Biochemist: The target is the sporulation initiation inhibitor protein Soj, from Bacillota.

Target sequence: MCRVIAVANQKGGVSKTTTSINLGVALVRLGKRVALVDADPQGHLTLGLGFPKKIRVSLKNMMENIIMGMEFDPMEAVLRHKEGIDVIPSNKMLTGTDLSLITVENREKVLKEYLELLEDNYDYIIIDCMPSLGMLTINALSAADSVLIPVQPQYYAADGLVELLSVVKGIKQRFNPGLEIEGILFTMDSSRYNNSKRNKQAVKMAYGKEMRIFEKSIPRSEAIAETASEGVSIFAYDSRSKGAKSYAELAEEVLNHA

Starting minibinder: MKKEEAKKLFYKLFLSFYQGGKDLALFFADFLAENSLRRMKNHPDLSREELEEELRDFLKDNYFPDELIEEIIDLWKEVYDKYKEDQ

Computed backbone of the complex, before any changes:
Amino acid sequence: MCRVIAVANQKGGVSKTTTSINLGVALVRLGKRVALVDADPQGHLTLGLGFPKKIRVSLKNMMENIIMGMEFDPMEAVLRHKEGIDVIPSNKMLTGTDLSLITVENREKVLKEYLELLEDNYDYIIIDCMPSLGMLTINALSAADSVLIPVQPQYYAADGLVELLSVVKGIKQRFNPGLEIEGILFTMDSSRYNNSKRNKQAVKMAYGKEMRIFEKSIPRSEAIAETASEGVSIFAYDSRSKGAKSYAELAEEVLNHA
Amino acid sequence: MKKEEAKKLFYKLFLSFYQGGKDLALFFADFLAENSLRRMKNHPDLSREELEEELRDFLKDNYFPDELIEEIIDLWKEVYDKYKEDQ
């Protein structure tokens, strides 16, 4: 049984791609078959795992095949990363797909239809969502079983969630009644700073009775910040780091939720 | 102005844009109505022009076509004016 998790943050957040990569690899390290889907035309997940900017077969091509009703190999776009995780890549050409979906009849379900062709190959599919309200984000949330929301514990954190949670509610109401919140994950956390504790408490007070807030937070870490330049996860970069331990614990929480 | 009144204004625009796609039109109309009124209520310190610019930037960042953006802004101005009358 395949579980599809969308990772989405508010506009301007920096942690979605890092979370997508490191949660995905943590699940692989626990023996799960995992695919990452880069659903952002900026391609940060694709680039962050060291794949080239110029990729001929990407998520765009797979979604176009669904739209046009063509027979195709759903694995054709899949890249294998050296850490044992599979990636369906993105690039700027995906922007054209976002716009073209506006006129397609089953426009909100195209990604879901594609991922259903992959479900027997994976235990988890993690979608790295574009931080937008566009058709790609609607497709990602319509395809997902749950959404995981990384949040920096900043002064504005509780208010910044309102917009994203409104989007999730609308998707659940209109397109995907089964969509749940996987949890709110605090990222770039520093337990040594008083403001971080207060800001986390504000989020917990506002949302903690309605949805899971993960017990483990992801620390602020230079090691995590540097992983994209190396094209690897925190586990390959520095497996003994606090960041690696935190993502491993997050993966355990995700497994136990199922 | 109440959320449902604002939603009805946006719904007509989005129903036309999405060529009769009722669920998408309702989704966007509901989101814009709720988000607009929430921002007006929570930020009385921001001018009409500041809130308008914020919305325009948001729509551009979400890849809305320029023509649709300006139609949304025109309707948003009606929502804003009615909201202020009710205060």

Structural biologist: All the structures and binding effects we discuss are computed, not measured.

Biochemist: The starting design is our reference. Tell me whether a candidate with phenylalanine in place of Gln19 and methionine in place of Leu24 gains or loses affinity.

Structural biologist: It loses predicted affinity. In the reference, Leu24 rests against the target's Arg107, Met135 and Phe175, while Gln19 only grazes target Thr103. The candidate cannot be placed reliably on Soj, so its contacts are unknown, and neither edit can be blamed alone.

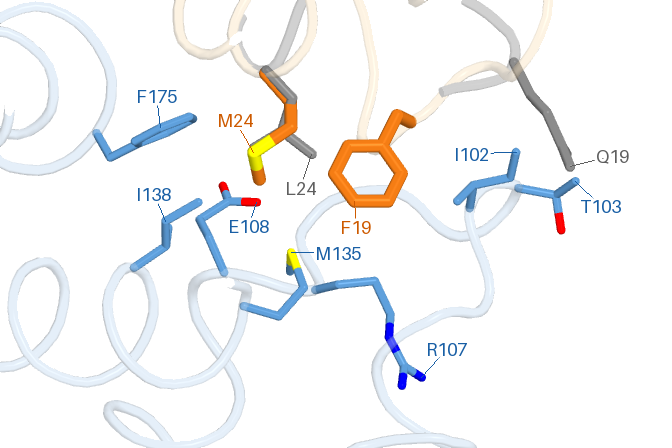
Phenylalanine in place of Gln19 and methionine in place of Leu24, with old side chains gray, new ones orange, and target residues, including Thr103, Arg107, Met135 and Phe175, blue. The close-ups each come from a single predicted structure, whose polar contacts are dashed; the description keeps to bonds found in a majority of the models.

Biochemist: Does phenylalanine in place of Asp23 improve affinity?

Structural biologist: No, predicted affinity drops sharply. Asp23 lies against the target's Phe175, which might seem a good partner for another ring. But no dependable binding arrangement emerges, so the contacts cannot explain the loss.

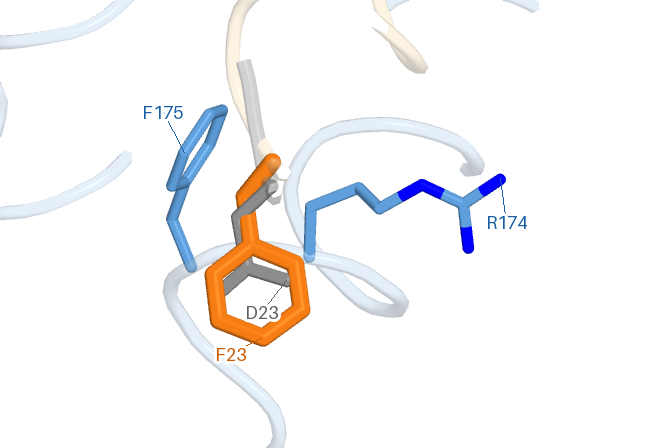
Phenylalanine in place of Asp23, with target Arg174 and Phe175.

Biochemist: Say whether glutamine in place of Leu26 raises binding.

Structural biologist: It doesn't; modelled binding is about flat. Either side chain leans on the target's Arg174. The binder's Asp23 and Asp30 gain salt bridges to that arginine, and its Lys7 no longer holds a like charge nearby, yet no net benefit follows.

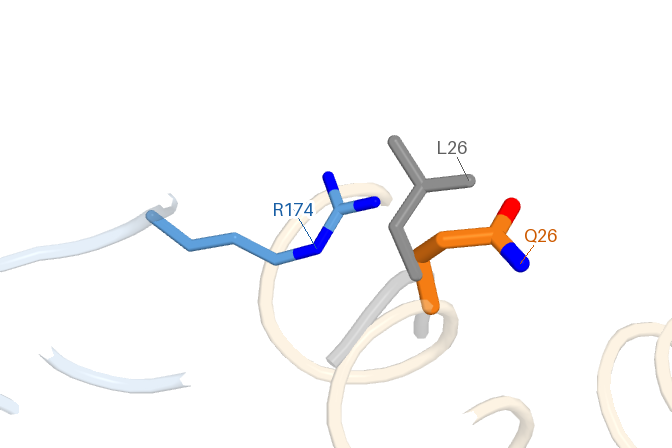
Glutamine in place of Leu26, with target Arg174.

Biochemist: Any binding penalty from aspartate in place of Asn35?

Structural biologist: None is predicted, and no bonus either. Asn35 only brushes the target's Glu163, and aspartate finds no lasting partner. Elsewhere, binder Phe64 meets target Leu133, while binder Arg38 leaves target Val162.

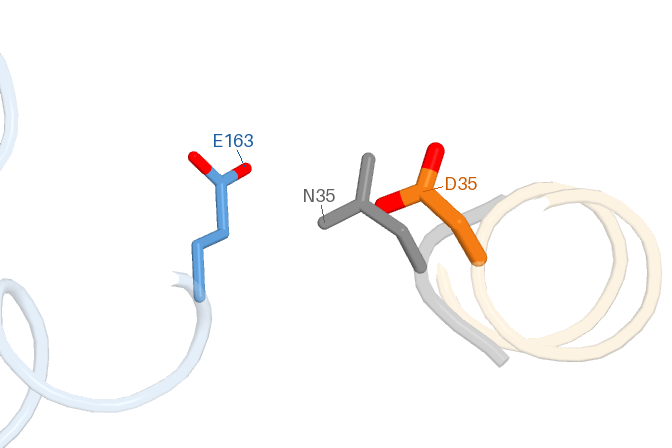
Aspartate in place of Asn35, with target Glu163.

Biochemist: Does a candidate with methionine in place of Asp23 and threonine in place of Phe31 gain or lose affinity?

Structural biologist: Neither; computed affinity is about the same. Methionine keeps the contact with target Phe175 and adds Arg174. The smaller threonine keeps target Leu133 but gives up Glu163, Ser166 and Val167. A gain may be offsetting a loss, though the pair cannot establish that.

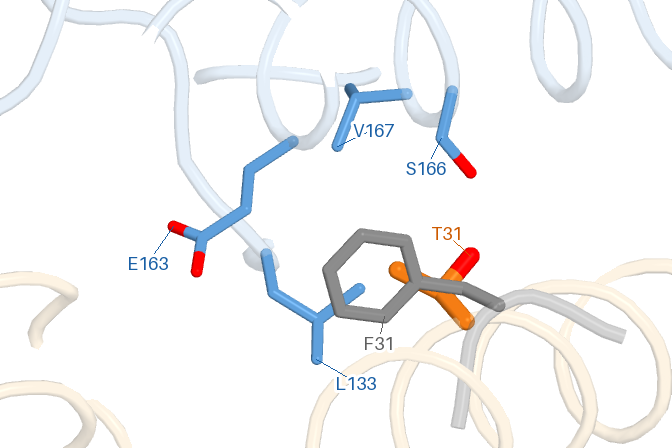
Threonine in place of Phe31, with target Leu133, Glu163, Ser166 and Val167.

Biochemist: Could you tell me whether leucine in place of Asp61, with phenylalanine in place of Tyr63, improves affinity?

Structural biologist: No, predicted affinity is steady. Leucine gives up a salt bridge to target Lys11 and hardly reaches Ser132. Phenylalanine stays against target Met130 and also meets Ser132. The salt bridge seems dispensable, at least in this combination.

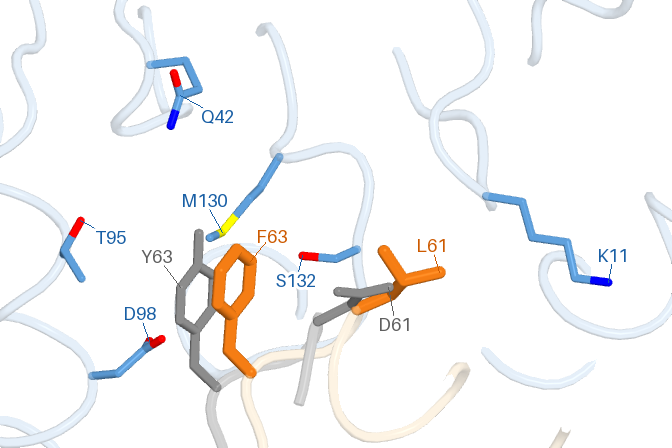
Leucine in place of Asp61 and phenylalanine in place of Tyr63, with target Lys11, Met130 and Ser132.

Biochemist: Say whether methionine in place of Tyr18, with phenylalanine in place of Leu24, raises binding.

Structural biologist: It doesn't; it lowers predicted binding. Methionine preserves the packing against target Ile102 and the backbone hydrogen bond to target Arg107. Phenylalanine keeps leucine's partners and adds target Glu108 and Ile138. Broader contact need not mean a better fit, and which edit hurts is unclear.

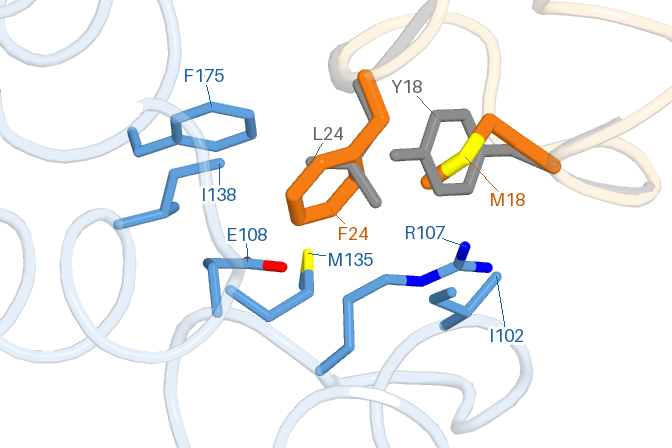
Methionine in place of Tyr18 and phenylalanine in place of Leu24, with target Ile102, Arg107, Met135 and Phe175.

Biochemist: Any binding penalty from glycine in place of Asn62?

Structural biologist: None; it's a large predicted bonus, and this candidate becomes the reference. Asn62, at the end of the binder's third helix, sits against target Ser132 and Leu133 and hydrogen-bonds to the latter's backbone. Glycine merely skims target Ser132 and Gly134. However, the binder's Tyr18, Gln19 and Leu32 now reach target Met135, Ile102 and Leu133 respectively, while its Tyr63 leaves target Met130. Glycine's small size and backbone freedom may let the whole binder settle better.

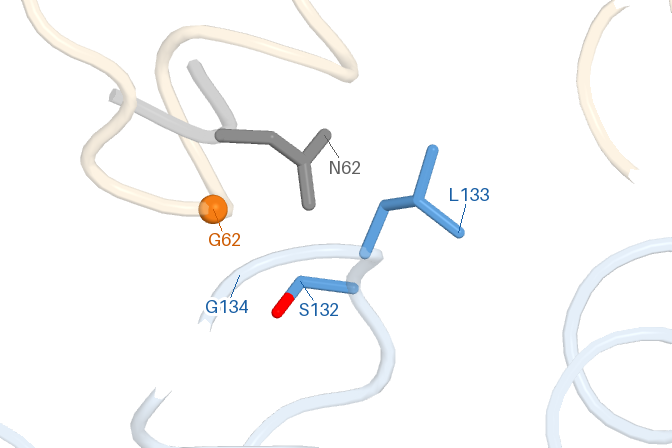
Glycine in place of Asn62, with target Ser132, Leu133 and Gly134.

Biochemist: Tell me whether the candidate with tryptophan in place of Phe28 gains or loses affinity.

Structural biologist: It loses modelled affinity. Both rings reach from the second helix to target Leu133 and Ile138. But the binder's Tyr18 and Gln19 lose their new contacts, and its Phe27 leaves target Leu133, suggesting that the bulkier ring unsettles its neighbours.

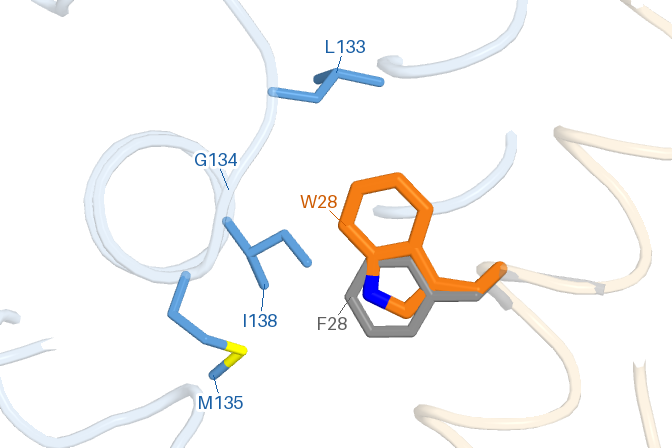
Tryptophan in place of Phe28, with target Leu133 and Ile138.

Biochemist: Does arginine in place of His43 improve affinity?

Structural biologist: No, computed affinity holds steady. Neither side chain at this loop position keeps in touch with Soj, which probably explains the indifference.

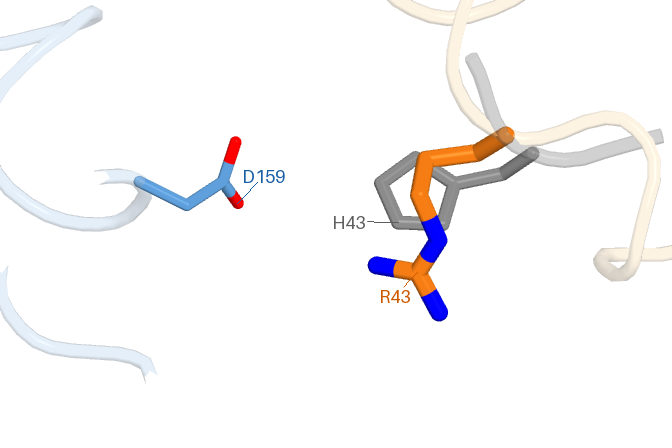
Arginine in place of His43, with target Asp159.

Biochemist: Say whether tyrosine in place of both Phe17 and Phe28 raises binding.

Structural biologist: It does in the prediction, and both edits enter the reference. Tyr17 lies against target Ile102, as phenylalanine does. Tyr28 retains target Leu133 and Ile138 and adds a hydrogen bond to the Leu133 backbone. Binder Asp61 also gains a salt bridge to target Lys11, and binder Tyr63 switches its hydrogen bond from target Asp40 to Gln42. Tyr28's added bond is a plausible cause, but neither edit is assessed alone.

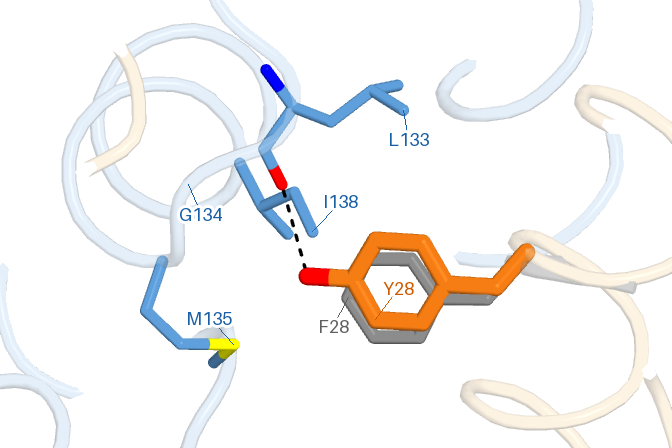
Tyrosine in place of Phe28, with target Leu133 and Ile138.

Biochemist: Any binding penalty from arginine in place of Phe31 together with alanine in place of Phe58?

Structural biologist: Yes, a large predicted penalty. Arginine keeps target Leu133 and hydrogen-bonds to Ser166, but loses Val167. Alanine gives up target Ser132 and Leu133 and scarcely reaches Lys11. The binder's Phe27, Asn35 and Arg38 lose contacts too. Stripping both rings from around target Leu133 probably costs hydrophobic packing, though the earlier threonine candidate cautions against blaming position 31 alone.

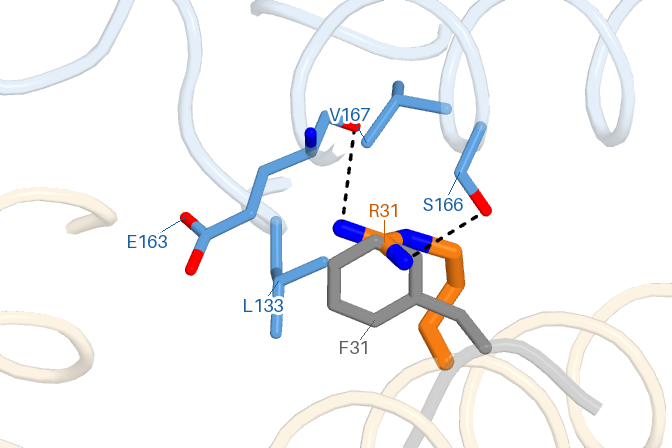
Arginine in place of Phe31, with target Leu133, Glu163, Ser166 and Val167.

Biochemist: With aspartate in place of Gly21, does the binder gain or lose affinity?

Structural biologist: It gains predicted affinity, giving a new reference. Gly21, in the loop before the second helix, hardly meets the target's Arg107. Aspartate lies against it and forms a salt bridge. That attraction seems to outweigh the like charge of nearby target Glu108, the loss of binder Tyr18's backbone hydrogen bond to Arg107, and binder Gln19's departure from target Ile102.

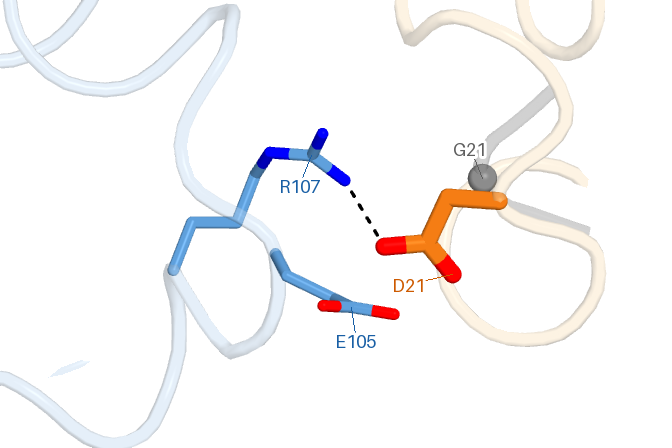
Aspartate in place of Gly21, with target Glu105 and Arg107.

Biochemist: Could you tell me whether phenylalanine in place of Leu32 improves affinity?

Structural biologist: No, modelled affinity drops. Both side chains touch target Leu133, and the binder even gains contacts elsewhere, with target Lys11, Asp98 and Met130. The contacts do not account for this loss.

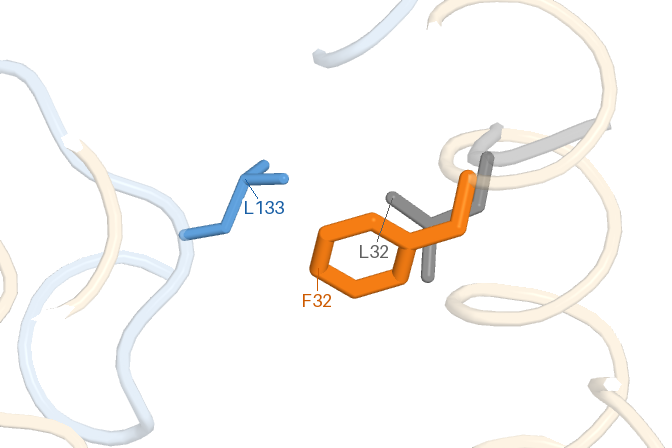
Phenylalanine in place of Leu32, with target Leu133.

Biochemist: Say whether glutamine in place of Phe27 raises binding.

Structural biologist: It doesn't; it greatly lowers predicted binding. Phe27 nestles among the target's Leu133, Ile138, Gly170, Ile171, Arg174 and Phe175. With glutamine, no trustworthy complex emerges. A polar amide is presumably a poor substitute for a ring in this largely hydrophobic pocket.

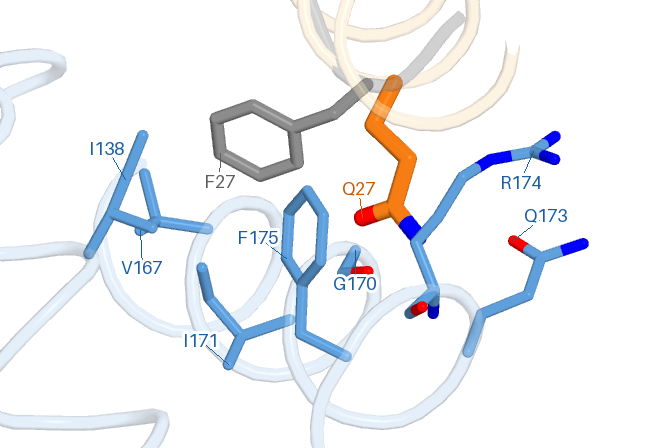
Glutamine in place of Phe27, laid onto the reference's pose, with target Ile138, Gly170, Ile171, Arg174 and Phe175.

Biochemist: Any binding penalty from glutamine in place of Leu26 in the present reference?

Structural biologist: None is expected, and no bonus either. As before, glutamine maintains the contact with target Arg174, and binder Lys7 is no longer near that charge. The reference keeps leucine.

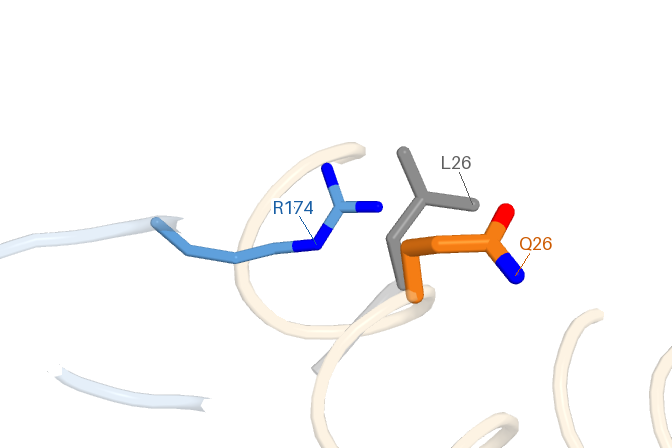
Glutamine in place of Leu26, with target Arg174.

Biochemist: Tell me whether the candidate with tryptophan in place of Phe27 gains or loses affinity.

Structural biologist: It loses computed affinity. Tryptophan keeps all of phenylalanine's partners and adds target Val167, so lost contact is not the explanation. Taken with the glutamine result, this suggests a pocket sensitive to size and shape as well as hydrophobicity.

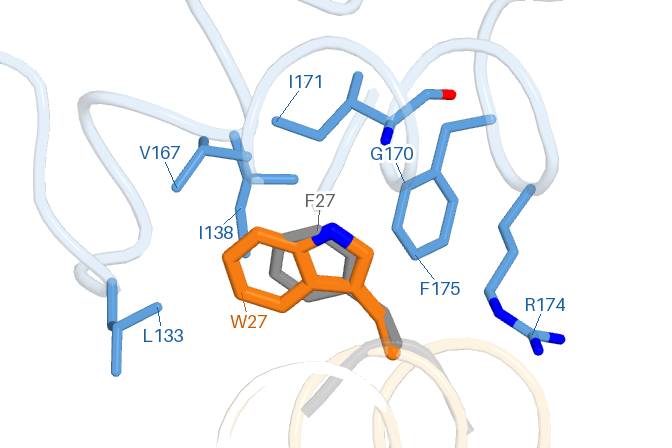
Tryptophan in place of Phe27, with target Leu133, Ile138, Val167, Ile171 and Phe175.

Biochemist: Which design comes out best overall?

Structural biologist: The one with tyrosine in place of Phe17 and Phe28, aspartate in place of Gly21 and glycine in place of Asn62. It is predicted to bind far better than the start, with a confidently modelled interface.

Its sequence: MKKEEAKKLFYKLFLSYYQGDKDLALFYADFLAENSLRRMKNHPDLSREELEEELRDFLKDGYFPDELIEEIIDLWKEVYDKYKEDQ

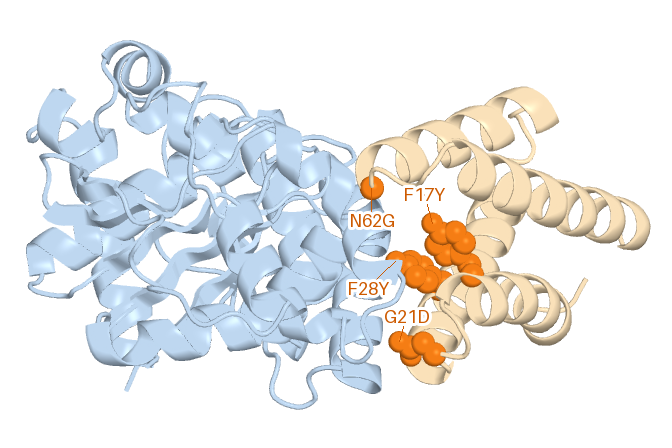
The whole final complex, with the target pale blue, the binder pale orange and side chains that differ from the start as orange spheres.

Biochemist: What does this target want from a binder?

Structural biologist: The predictions favor a hydrophobic face on the second helix, formed by Leu24, Phe27, Tyr28, Phe31 and Leu32 and supported by Phe58 and Phe64. It covers the target's Leu133, Met135, Ile138, Val167, Ile171 and Phe175. Among the side chains tried, phenylalanine does best at binder position 27. At 28, the favored tyrosine, introduced alongside Tyr17, combines packing with a hydrogen bond to the target's backbone. Around that core, the predictions favor glycine at 62 and an acidic side chain at 21 to pair with target Arg107. Binder positions 26, 35 and 43 tolerate the edits tried.

They disfavor tryptophan at 27 or 28, glutamine at 27, phenylalanine at 23 or 32, and arginine at 31 combined with alanine at 58. Both paired edits that replace Leu24 also fare worse. Overall, the predictions favor side chains that fit the hydrophobic patch, with well-placed polar partners around it, over larger ones that simply touch more of Soj.